Target, a DUF2267 domain-containing protein from Chloroflexales: MSSGKTLVELIREKTGVSAEQAQQVVDVVTGFLKEKLPEPIAAQVDQVLKGDISALADQIDAAKTMLGSLFGGKKDE

Starting design, a 73-residue minibinder: SRAARIERRTEAILEFNRDLATLILGMYYRYLRRHRPGLSEAEIDARVAAAARELRDLEADIARRLRRVLASN

Predicted structure:
């Protein structure tokens, strides 16, 4: 927990926007993603986004590897 | 310039959004494998690809909203 990383902090680090803008960005992105997801996945997204953000990066990398593997590489390079 | 800054920030946020979409698609794939065992690999792949298209279609809406947020400052 004392990692202190939140989605707002991540957005600020990636873009340099203000804390207020970063919060609005997080709200926009998460709101759209949750709204369009099948219900079982939307619940899981909510739990993932509340968790440790350093674990989030690892999970994204794992998903990239898994999906690339399953689709035979998303780009033909 | 202000416009260039907004565009740069929008692009960075869209890259982050794509990372989240990738995570979600992985979660969806695992969900289908676990809860729909009657689906073939090809049927699961088709469903994941359709979800990927839906998440990609969200990018225009997200970008539009982000430009408004970033421009309001």

The site was a largely hydrophobic surface spread over the target's helices. The binder's first helix lay against target residues including L7, L10, L33, V45 and I60, while its second covered V25, V28 and F32 and ended near Q21. All structures and outcomes here came from computer prediction, and none was checked by experiment. Each trial was compared with the parent sequence, meaning the best design up to that point.

## Trial 1: I24F

Binder I24, on the first helix, sat against target L33, L37 and V45. Swapping in phenylalanine made a far stronger predicted binder, which became the parent sequence. The ring kept those contacts and also reached target I41, V48 and L49. It probably filled a hydrophobic pocket that isoleucine had left partly empty.

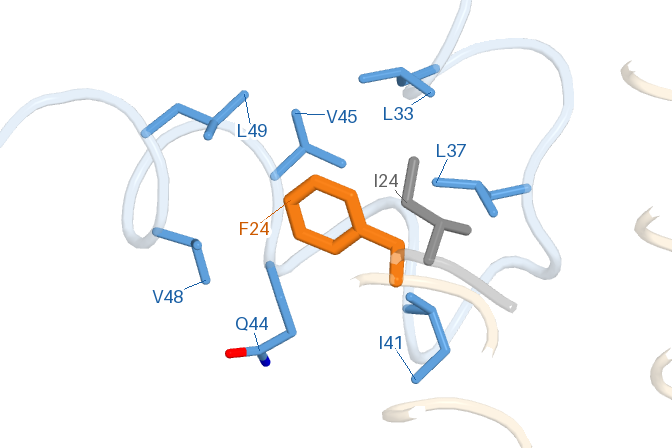
I24F, with the old side chain in gray, the new one in orange, and target residues including L33, L37, I41, V45, V48 and L49 in blue. Dashes in these pictures mark polar contacts in a single prediction; the text counts only contacts that most of the models share.

## Trial 2: L66I

On the second helix, binder L66 rested on target V25 and V28. The L66I variant was predicted to perform on par with the parent sequence and was not kept. Isoleucine only grazed V28, suggesting that close packing here was not essential.

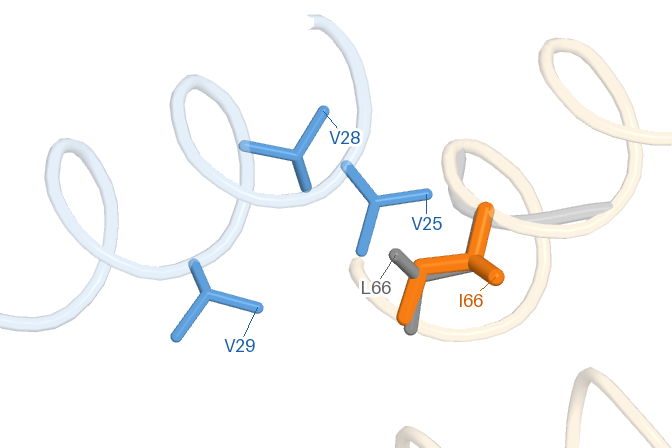
L66I beside target V25, V28 and V29.

## Trial 3: L23I

Binder L23, on the first helix, contacted target Q59. With L23I, modelled binding was looser, so leucine stayed. Isoleucine touched target L56 and I60 as well as Q59, so the contacts did not explain the decline. One possibility is that its branch next to the backbone suited the helix less well.

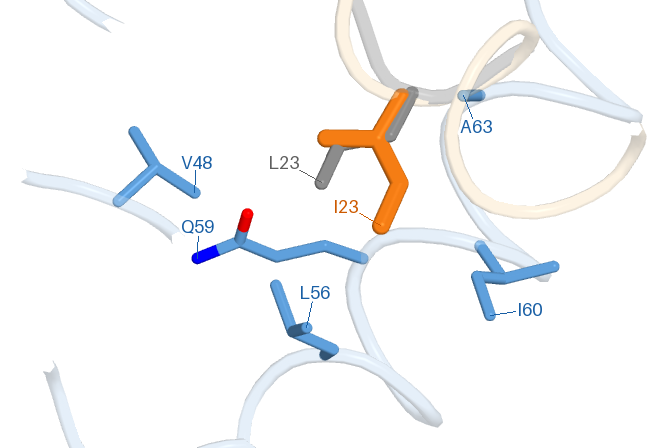
L23I among target L56, Q59, I60 and A63.

## Trial 4: L55V

Binder L55, on the second helix, lay against target F32 and K36. L55V tied with the parent sequence in predicted binding and was set aside. Valine kept F32 and met target F71 in place of K36, apparently an even exchange.

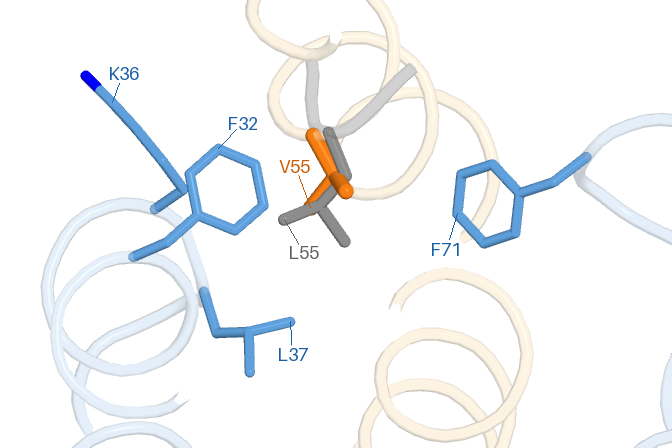
L55V with target F32, K36, L37 and F71.

## Trial 5: N73Q

The binder's last residue, N73, only brushed target Q21. Following N73Q, the complex showed unchanged computed binding, and the parent sequence stood. The longer amide lay more fully against Q21, but a contact from a presumably mobile chain end may have been worth little.

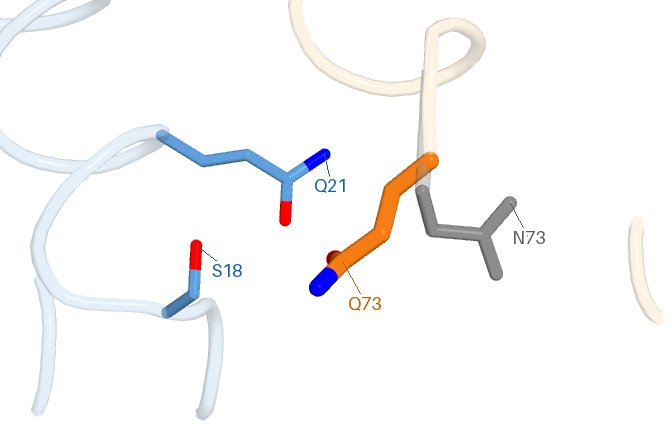
N73Q near target S18 and Q21.

## Trial 6: N17L

Binder N17, on the first helix, met target F32. In silico, the N17L variant's affinity matched that of the parent sequence, which was retained. Leucine added target L33, while binder I62 lost touch with target V29, so a small gain and a small loss may have cancelled.

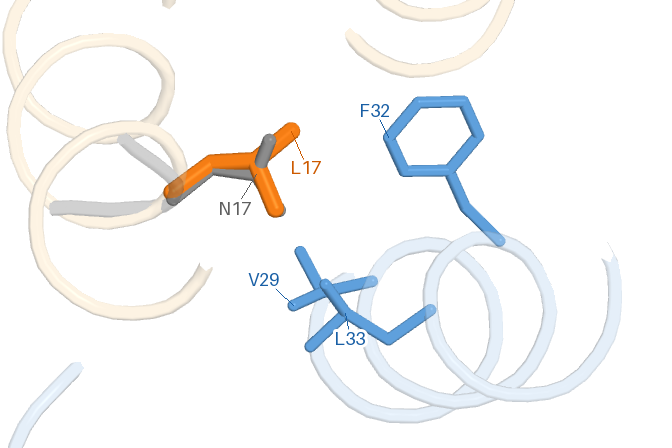
N17L facing target V29, F32 and L33.

## Trial 7: D19L and N73L

Binder D19, on the first helix, touched target I60 and formed a salt bridge with K64, while binder N73 skimmed target Q21. Changing both to leucine gave a weaker predicted binder, which was dropped. L19 kept I60 and L73 settled against Q21, but the salt bridge was gone, as were binder I62's contacts with target V28 and V29. Leaving K64 without its polar partner was a plausible cause, though neither substitution was tested alone.

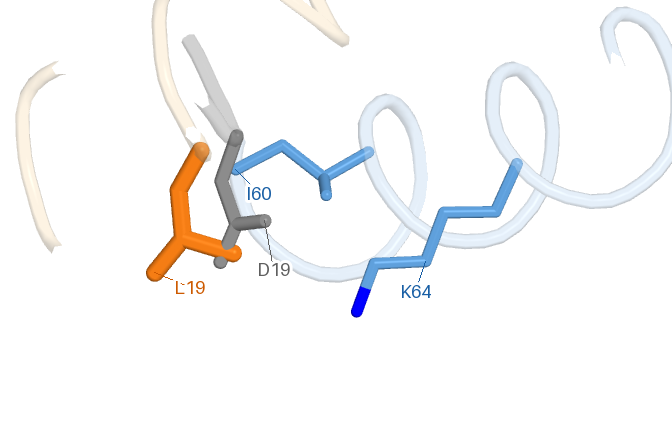
D19L next to target I60 and K64.

## Trial 8: L70S

Binder L70, near the end of the second helix, lightly touched target V17, Q21 and V25. The L70S variant performed worse in the prediction and was discarded. Serine kept only a faint contact with Q21, and binder I62 came away from target V28 and V29. Leucine may have helped seat this helix despite its light contacts, and serine is also a poorer helix former.

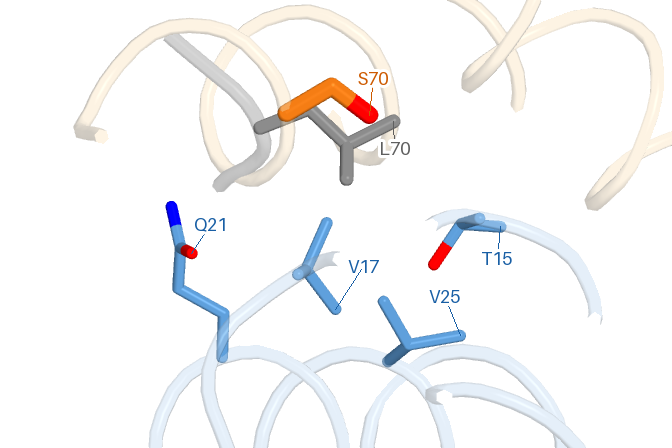
Binder L70S with target T15, V17, Q21 and V25.

## Trial 9: D19N

D19N removed the charge from the binder residue that paired with target K64 and leaned on I60. Modelled binding was about as tight as before, so the parent sequence stayed. Asparagine retained I60 and made a hydrogen bond to K64, suggesting that a neutral polar partner was enough for this lysine.

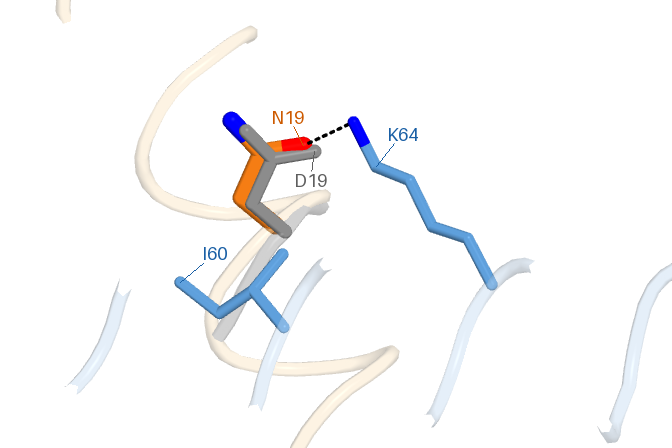
D19N alongside target I60 and K64.

## Trial 10: F24V and L25R

Binder F24 occupied the pocket lined by target L33, L37, I41, V45, V48 and L49, and its neighbour L25 touched target F71. Against F24V with L25R, the parent sequence held a large advantage in predicted binding and was kept. V24 reached only target L37, and R25 lay on target L67 instead of F71. Emptying the pocket probably hurt, in line with trial 1, although placing a charge beside hydrophobic residues could also have contributed.

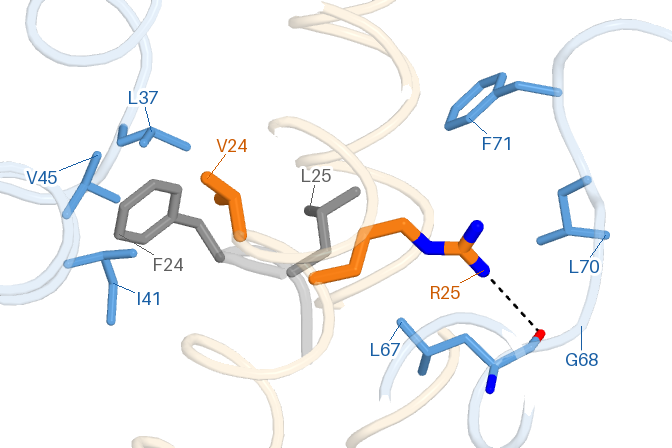
F24V and L25R with target L37, I41, V45, L67 and F71.

## Trial 11: F16I

Binder F16, on the first helix, pressed against target L7, L10, I11 and K14. Following F16I, the complex showed improved predicted binding, and the substitution joined I24F in the parent sequence. Isoleucine kept only L10 and K14, but binder L20 now reached target L7, and binder L23 gained target L56 and I60. Removing the bulky ring may have let the rest of the helix fit more closely.

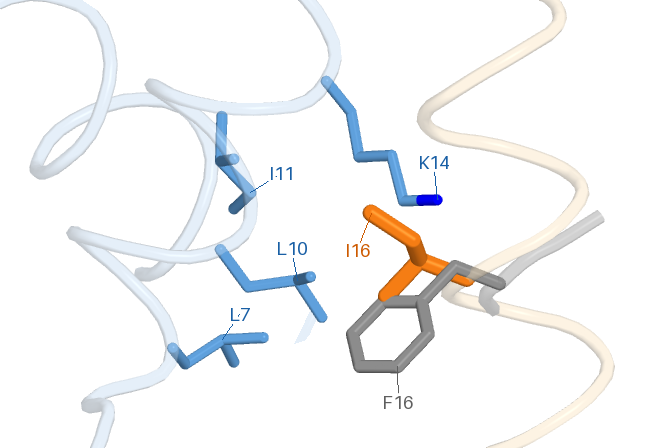
F16I against target L7, L10, I11 and K14.

## Trial 12: L55E

In the new parent sequence, binder L55 contacted target K36 and L37. The computed affinity of L55E was about the same, and it was not carried forward. Glutamate made just a glancing contact with target L33. Together with L55V, this suggested that the side chain here contributed little.

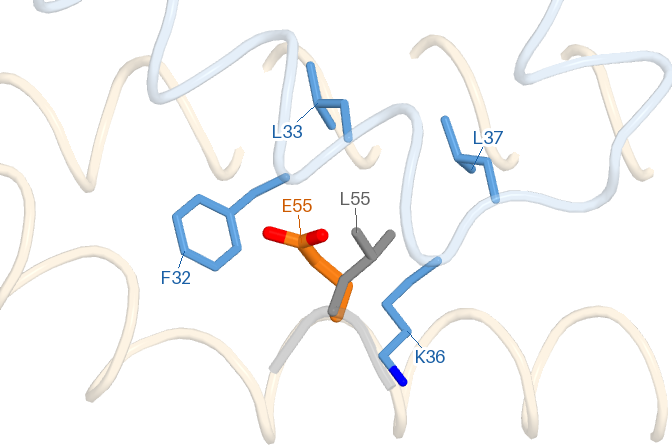
L55E near target F32, L33, K36 and L37.

## Trial 13: E54S and I62Y

On the second helix, binder E54 hardly reached target K36, while I62 nestled against target V28, V29 and F32. Swapping in E54S and I62Y weakened predicted binding, and neither was kept. Both new residues had the same partners as the old, but binder L20, R65 and L66 lost target L33, V28 and V25, respectively. The larger tyrosine may have wedged the surfaces apart, though an effect of serine on the helix could not be excluded.

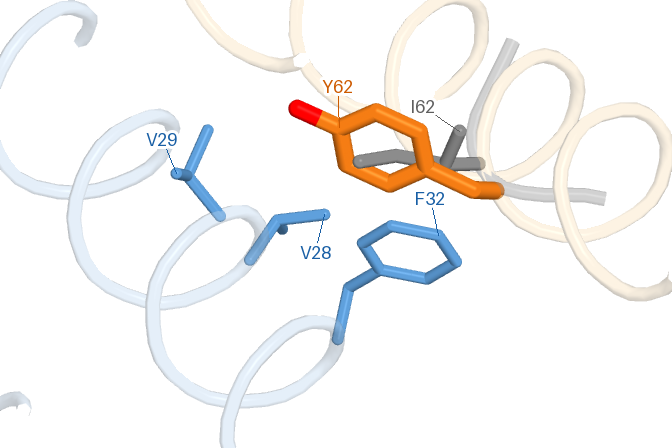
I62Y over target V28, V29 and F32.

## Trial 14: N17M

Binder N17 now made only marginal contact with target V29 and L33. The N17M variant was modelled as performing level with the parent sequence, so asparagine remained. Methionine lay against V29 while binder I62 lost target V28 and V29. As with leucine here, added hydrophobic bulk seemed merely to redistribute the packing.

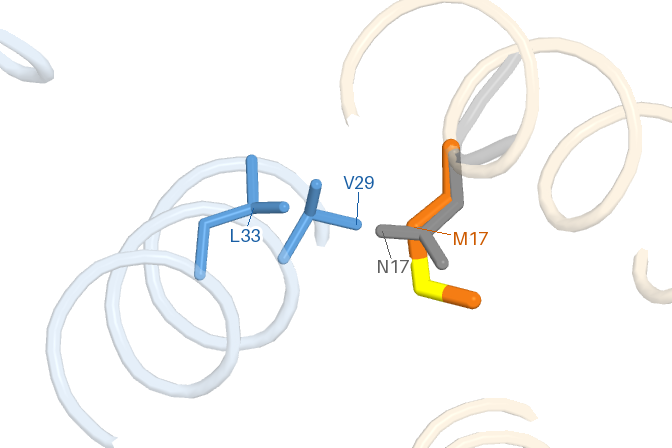
N17M beside target V29 and L33.

## Trial 15: D45L and L58A

On the second helix, binder D45 grazed target L70, and L58 rested on target F32 and K36. With D45L and L58A, predicted binding was tighter, and both entered the parent sequence. L45 covered target L70 and F71, while A58 kept both of leucine's partners. Binder V48 shifted from target L70 to F71, binder A49 also reached F71, and binder Y29 picked up target L70. Replacing a carboxylate beside this hydrophobic patch was a likely benefit, but the two substitutions were not separated.

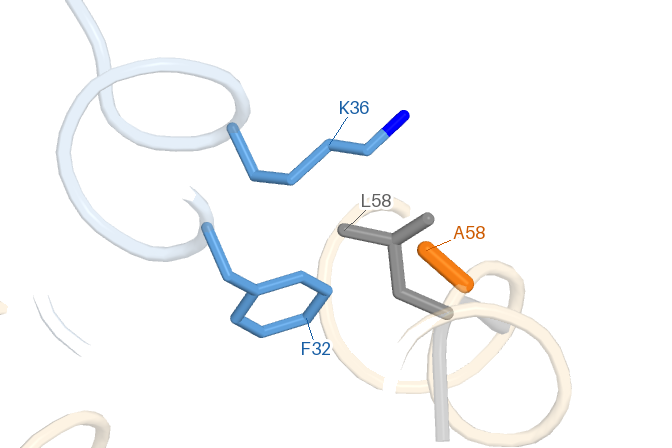
L58A facing target F32 and K36.

## Trial 16: A58G and N73Q

Binder A58 sat on target F32 and K36, and N73 was just within reach of target Q21. The predicted result for A58G with N73Q was a tie, leaving the parent sequence unchanged. Both new residues touched those same partners only lightly, suggesting that position 58 needed little side chain.

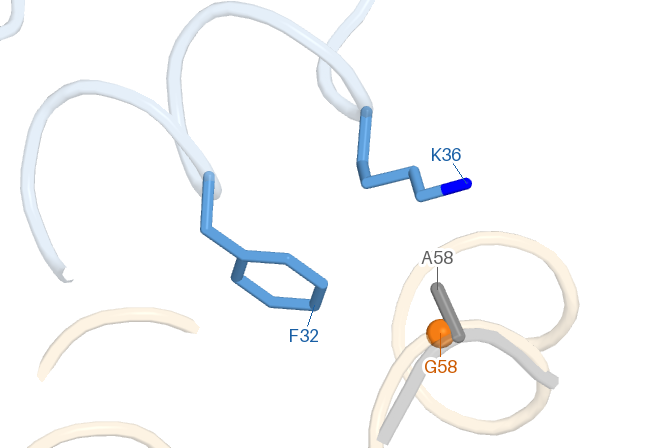
A58G next to target F32 and K36.

## Trial 17: L23Q and A49F

Binder L23 contacted target L56, Q59 and I60, and binder A49 touched target F71. Following L23Q and A49F, computed binding was impaired, and the pair was dropped. Q23 kept leucine's partners and added a hydrogen bond to Q59. F49 found no stable contact, binder L45 and Y29 lost target L70, and target F71 left L45 for binder R18 and A21. The new ring may have disrupted this patch, although partly burying a polar amide at position 23 could also have been costly.

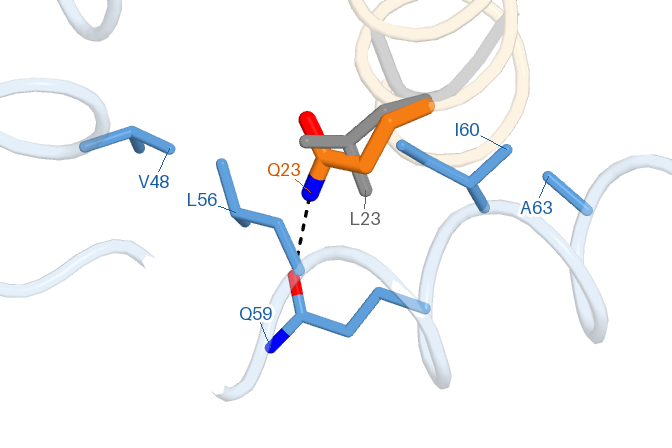
L23Q among target L56, Q59, I60 and A63.

## The design and its interface

The best design carried F16I, I24F, D45L and L58A, and was predicted to bind far better than the start: SRAARIERRTEAILEINRDLATLFLGMYYRYLRRHRPGLSEAEILARVAAAARELRDAEADIARRLRRVLASN

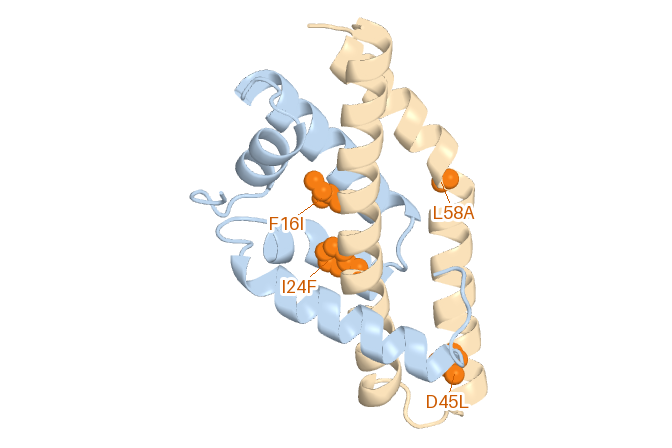
The whole final complex, with the target in pale blue, the binder in pale orange and the side chains changed from the start as orange spheres.

Above all, the predictions favored phenylalanine at binder position 24, filling the hydrophobic pocket between target L33 and L49. On the same helix, they preferred isoleucine to phenylalanine at 16 and leucine to isoleucine at 23, so touching more residues was not always better. At 19, either aspartate or asparagine served as a polar partner for target K64.

On the binder's second helix, they favored leucine at 45, against target L70 and F71, in combination with a small residue at 58, and leucine over serine at binder position 70. Binder positions 17, 55 and 66 tolerated the substitutions tried, and 73 accepted glutamine, all without gain.

The remaining cautions came from paired substitutions and were less certain. The predictions argued against shrinking binder position 24 while putting a charge at 25, and hinted at avoiding a nonpolar residue at 19, a polar one at 23, and bulky aromatics at 49 or 62, where alanine and isoleucine already fitted the target.